Client: The target is a helix-turn-helix transcriptional regulator from Nocardia, or possibly one domain of it.

Its sequence is: MDIMETSAADPGDNRDDDKDDAERRMDEAAHRLDLCLGEAIRILRVTRRWSQDELAARVRLSKKTIGRIEKGQTSMSTPQMFRIATALGVEVGDLVQRATDLQAEGFGG

The starting design is a 63-residue minibinder: MTEEERLERIAELLEEPKPTFIMNVFYQGEAERSGGEERERNQRLSREAARKLQAILAAIKAA

The two are predicted to dock like this:
């Protein structure tokens, strides 16, 4: 059932605009995840006193890609998350939990 | 269970945190933009996603 039935006979219907707004907000939520995951990785790396080059070498990525990941400018694949978590000495679940804690503290918002 | 089957199970479980995290954040935002019963529904959905995320993370740790 269409919530906006009153516009069913009307050729001009704003449902597409509503969908675009919700999709944009969903995209923003997804970006928030990338920001929080990236910050969690940066904190763990810095805590181990590793450069971005050192992390990149351990996980077979470029320094440029590590930088983008840490800034939330690219999304990690699940295999990349696994390799990065392992190199940093944590489980993937711990990495996600750290991102959740950062999100709850307002990071990325 | 073979090692391959175990790894596949773990890989499937590891795909759940991202969408669940996203839904939690999305419904938090929707609750901030709504009022009345709509706000209460969005707050409930946000809490449900948060609880689901914790359960998923616990399951990954146990695996």
């Amino acid at each position: 059932m269409d919530i906006m039935e009153t516009s069913a006979a009307d050729p001009g219907d704003n449902r597409d605009d509503d969908k675009d707004d919700a999709e944009r907000r969903m995209d923003e939520a997804a970006h928030r995840l990338d920001l929080c995951l990236g910050e969690a990785i940066r904190i763990l790396r810095v805590t181990r006193r590793w450069s971005q080059d050192e992390l990149a070498a351990r996980v077979r990525l470029s320094k440029k890609t590590i930088g983008r990941i840490e800034k939330g400018q690219t999304s990690m694949s699940t295999p990349q998350m696994f390799r990065i978590a392992t190199a940093l000495g944590v489980e993937v679940g711990d990495l996600v939990q750290r991102a959740t804690d950062l999100q709850a503290e307002g990071f990325g918002g | 269970m073979t090692e391959e089957e175990r790894l596949e199970r773990i890989a499937e479980l590891l795909e759940e945190p991202k969408p669940t995290f996203i839904m939690n954040v999305f419904y938090q935002g929707e609750a901030e933009r709504s009022g009345g019963e709509e706000r209460e529904r969005n707050q409930r959905l946000s809490r449900e996603a948060a609880r689901k995320l914790q359960a998923i993370l616990a399951a990954i740790k146990a695996a």

What site does it sit on?

Consultant: A helical surface with both nonpolar and charged side chains. From the binder's first helix, F21 rests on target L33, I22 on target A30 and L33, M23 on target M26, and F26 on target R25 and M26. Binder E30 forms a salt bridge with target R25. All structures and outcomes here are computed predictions, not laboratory measurements.

Client: Is it correct to say that L53->S outperforms the starting design?

Consultant: Yes, it is predicted to bind far better, and it becomes the current lead. Neither side chain at this second-helix position keeps steady contact with the target, but the binder shifts its pose. Binder F21 gains packing on target V96, binder V25's backbone hydrogen-bonds to target Q103, and binder Q28 bonds to the backbone of target T100. Binder I22 leaves target L33. The benefit seems indirect, perhaps arising from how the binder's helices settle together.

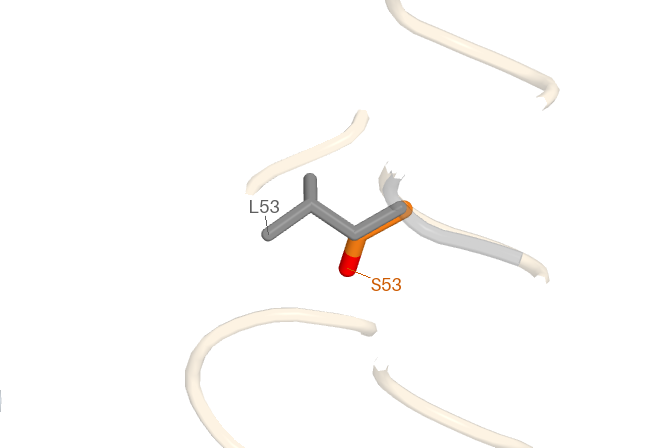
L53->S with the old binder laid onto the new pose, the old side chain gray and the new orange; target residues, blue in close-ups, are too distant to appear. The close-ups each come from a single predicted structure, whose polar contacts are dashed; the text follows the consensus of the predictions, so the two can differ.

Client: Suppose someone adds P17->V. Would that be an upgrade?

Consultant: Yes, a large predicted upgrade, so the current lead now carries both replacements. In the first helix, proline only grazes target T78, whereas valine sits against target V96. The pose moves again: binder I10 meets target F82, binder L14 meets target V92, and binder E15 hydrogen-bonds to target T78. Binder K18 loses its bond to the backbone of target M76, and binder F21 leaves target M81 and V96. Proline lacks the backbone hydrogen that helical bonding uses, so removing it probably lets this stretch lie better along the target.

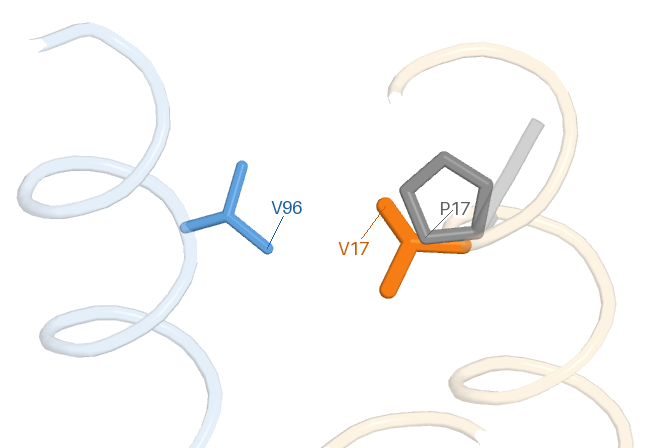
P17->V beside target V96, with the old binder laid onto the new pose.

Client: Does E30->D favour or disfavour binding?

Consultant: Neither, by prediction, and the current lead stays. Aspartate is shorter than glutamate but keeps the negative charge and the salt bridge to target R25.

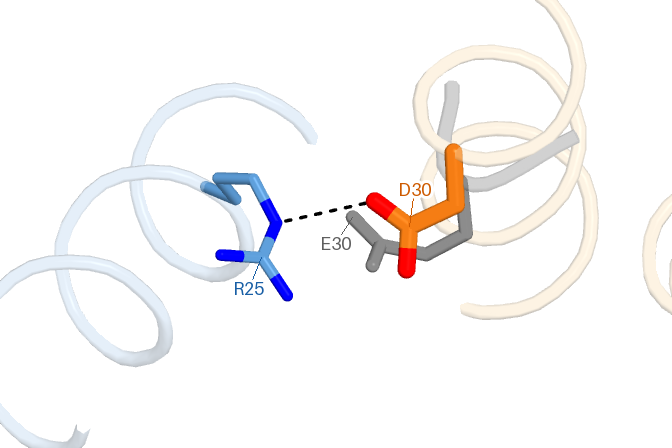
E30->D beside target R25.

Client: What does V17->F do to binding?

Consultant: Nothing notable; modelled binding holds steady, and valine is kept. The ring lies on target V96, as valine does. Binder K61 gains packing on target G93 and a hydrogen bond to target Q97, while binder E15 loses target T78 and binder F21 loses target C36 and A99. These changes may cancel out.

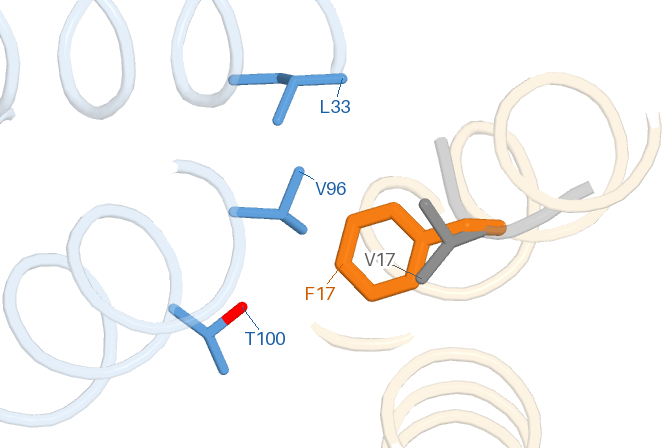
V17->F with target L33, V96 and T100.

Client: Does the E30->K variant outperform the current lead?

Consultant: No, predicted performance is on par, so it is not carried forward. Reversing the charge removes the salt bridge to target R25, and lysine finds no lasting partner. Taken with the aspartate step, this suggests the bridge contributes little, as is common for charge pairs exposed to water.

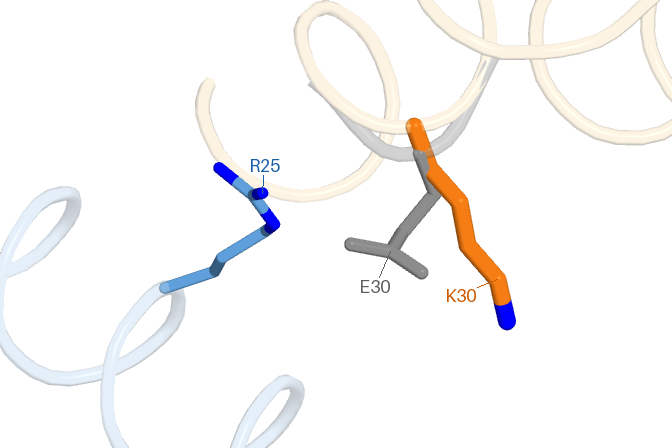
E30->K beside target R25.

Client: Would swapping in F21->M be an upgrade?

Consultant: No, a predicted downgrade, and phenylalanine stays. Its ring reaches from the first helix to target R32, L33, C36, A99, T100 and Q103. Methionine touches target L33, V96, A99 and T100 and bonds through its backbone to target Q103, but gives up R32 and C36. Binder V17 also loses target V96, and binder Q28 its hydrogen bond to target Q103. A slim, flexible chain probably fills this space less well than a broad ring.

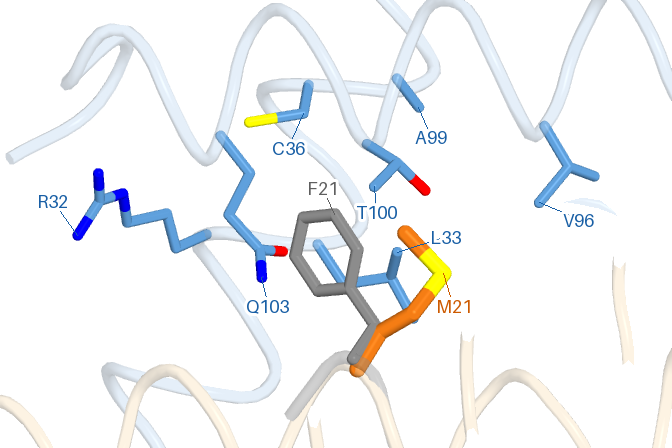
F21->M among target R32, L33, C36, V96, A99, T100 and Q103.

Client: Comment on whether S46->A favours binding.

Consultant: It makes no real difference to expected binding, so the current lead stands. Neither residue holds a target contact from this spot in the second helix. Alanine generally suits helices better than serine, but no benefit shows here.

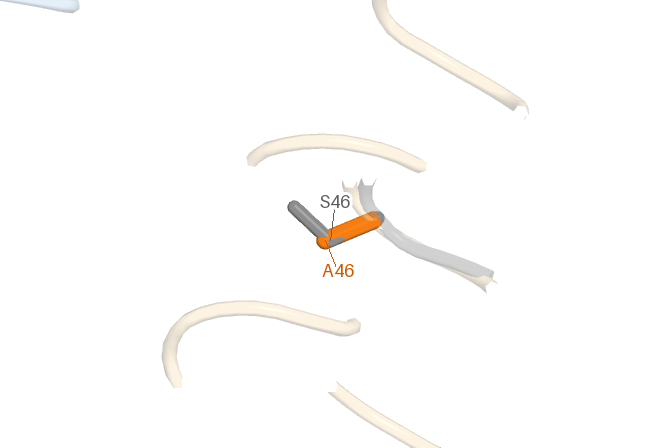
S46->A, with no target residue near enough to draw.

Client: What does L57->H do?

Consultant: It weakens predicted binding and is set aside. Leucine extends from the second helix onto target G93, V96 and Q97. Histidine keeps V96 and Q97 and adds a hydrogen bond to target T100, but loses G93. Binder V17 also parts from target V96, and binder F21 from target A99. The new bond apparently cannot make up for poorer nonpolar packing.

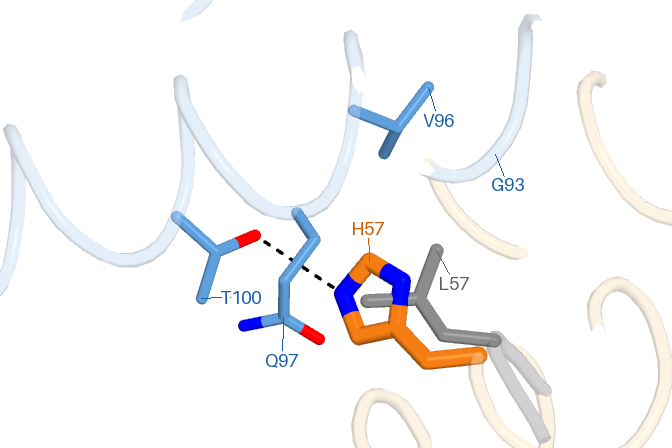
L57->H with target G93, V96, Q97 and T100.

Client: Is it fair to say that I22->V beats the current lead?

Consultant: No, the two are computed to bind about equally, and isoleucine remains. Valine is one carbon smaller, yet it still nestles against target A29, A30 and L33 from the first helix. That extra carbon appears dispensable.

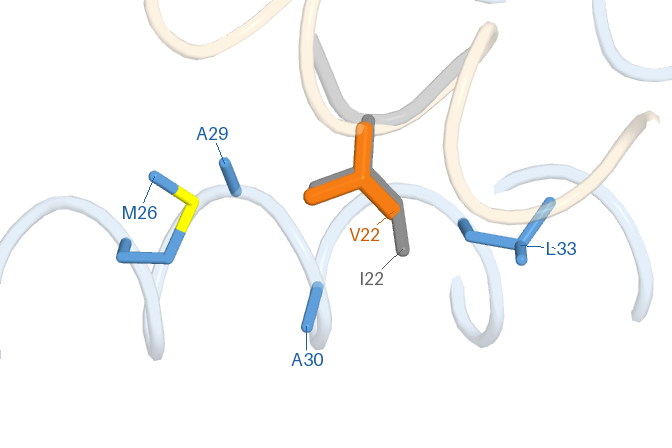
I22->V with target M26, A29, A30 and L33.

Client: Suppose the replacement is N24->K. Is that an upgrade?

Consultant: More of a wash in the prediction, so it is not kept. Asparagine in this first-helix position only brushes target Q103, while the longer lysine hydrogen-bonds to it. Restraining a flexible chain and displacing water may cost about as much as the bond returns.

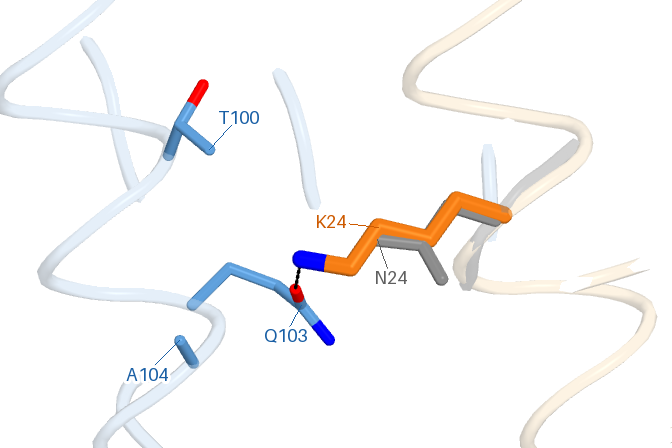
N24->K with target T100, Q103 and A104.

Client: Is F21->Q favourable or unfavourable for binding?

Consultant: Unfavourable, as modelled, and the current lead is unchanged. Glutamine touches target L33 and T100 and hydrogen-bonds to target Q103, but lacks the ring's contacts with target R32, C36 and A99. Binder V17 loses target V96, and binder K18 loses target L33. Since nonpolar methionine also falls short, the ring's size and shape probably matter along with its hydrophobicity.

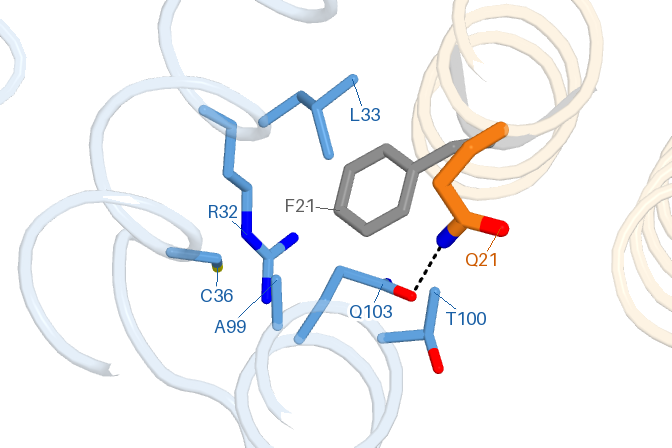
F21->Q among target R32, L33, C36, A99, T100 and Q103.

Client: How does L57->S affect binding?

Consultant: It is predicted to weaken binding greatly, so leucine stays. Where leucine covers target G93, V96 and Q97, serine hardly reaches V96 and Q97. Binder F21 also loses target T100. A small polar side chain likely leaves this patch uncovered, which would explain why it fares worse than the bulkier histidine.

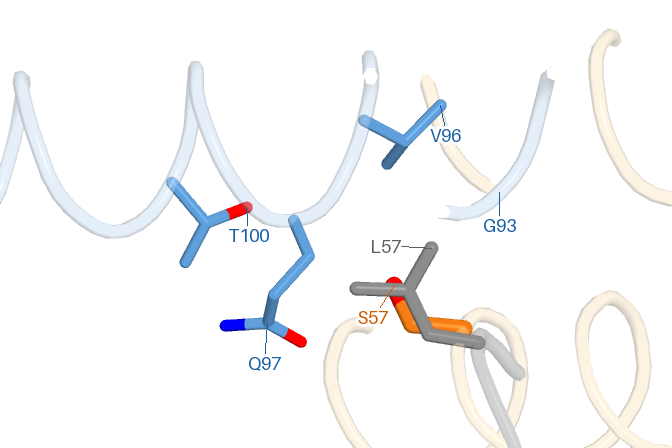
L57->S with target G93, V96, Q97 and T100.

Client: Would it be correct to say that L7->F outperforms the current lead?

Consultant: No, expected binding is on par, and leucine is retained. Both side chains lean on target F82 from early in the first helix. Pairing aromatic rings seems to offer nothing beyond the existing nonpolar contact.

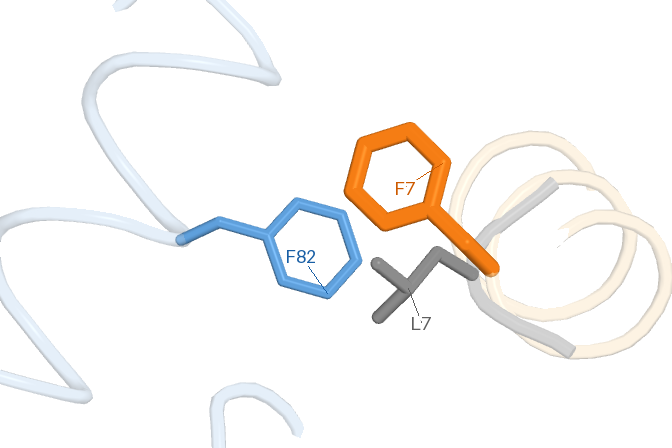
L7->F beside target F82.

Client: If someone swaps in M23->L, is that an upgrade?

Consultant: No, predicted binding is much the same, and methionine stays. It rests on target M26 from the first helix, whereas the shorter leucine only skims that residue. Loosening this contact has little effect, which suggests it is a minor one.

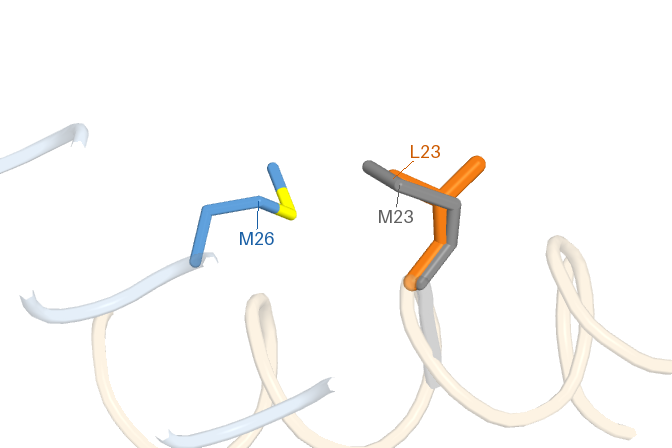
M23->L beside target M26.

Client: Comment on whether L57->P favours or disfavours binding.

Consultant: It strongly disfavours binding in the prediction and is dropped. Proline still meets target V96 and Q97, but not G93. Binder V17 gains target L33, binder F26 gains target A22, and binder I22 trades target L33 for M26, while binder F21 loses target A99 and T100. Besides covering less surface than leucine, proline may distort the second helix and unsettle the wider interface.

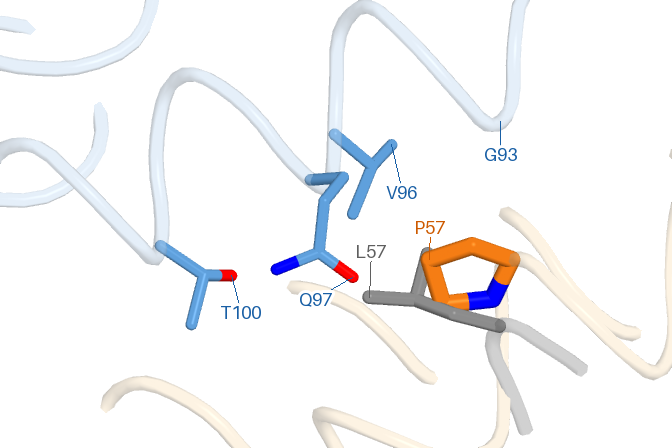
L57->P with target G93, V96, Q97 and T100.

Client: What does I22->F do to binding?

Consultant: It sharply weakens modelled binding, so the current lead holds. Isoleucine contacts target A29, A30 and L33, but phenylalanine keeps only A30. Binder V17, F21 and M23 also lose target V96, A99 and M26, respectively. Given that valine is tolerated, the ring is probably too bulky for this close approach and pushes the helices apart.

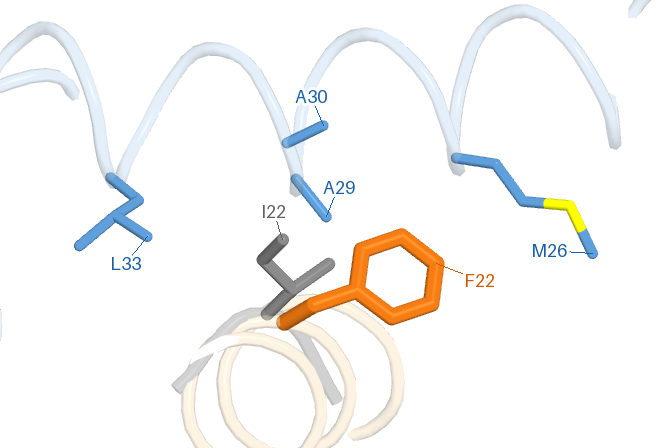
I22->F with target M26, A29, A30 and L33.

Client: Which design is best overall?

Consultant: The one carrying P17->V/L53->S. It is predicted to bind far better than the start, and its interface is modelled with confidence.

Its sequence is: MTEEERLERIAELLEEVKPTFIMNVFYQGEAERSGGEERERNQRLSREAARKSQAILAAIKAA

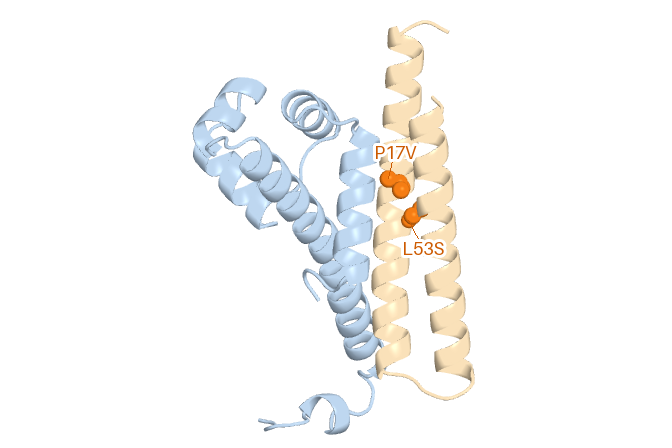
The whole final complex, with the target pale blue, the binder pale orange and the P17->V/L53->S side chains as orange spheres.

Client: So what does this target want from a binder?

Consultant: The predictions favour a long helix with a mostly nonpolar contact face, supported by a second helix. Binder positions 21, 22 and 57 appear to carry the interface. Position 21 does best with a broad aromatic ring spanning from target L33 and C36 to A99 and T100. Position 22 suits a compact, branched side chain, isoleucine or valine, against target A29, A30 and L33. Position 57 prefers leucine over target G93, V96 and Q97.

They also favour valine or phenylalanine over proline at binder position 17, facing target V96, and serine over leucine at binder position 53, though no direct contact explains that preference. Binder positions 7, 23, 24, 30 and 46 tolerate the replacements tried without gaining from them. For predicted binding, avoid proline at binder positions 17 and 57, a bulky ring at 22, a slimmer chain at 21, and polar side chains at 21 or 57, even when they offer a new hydrogen bond.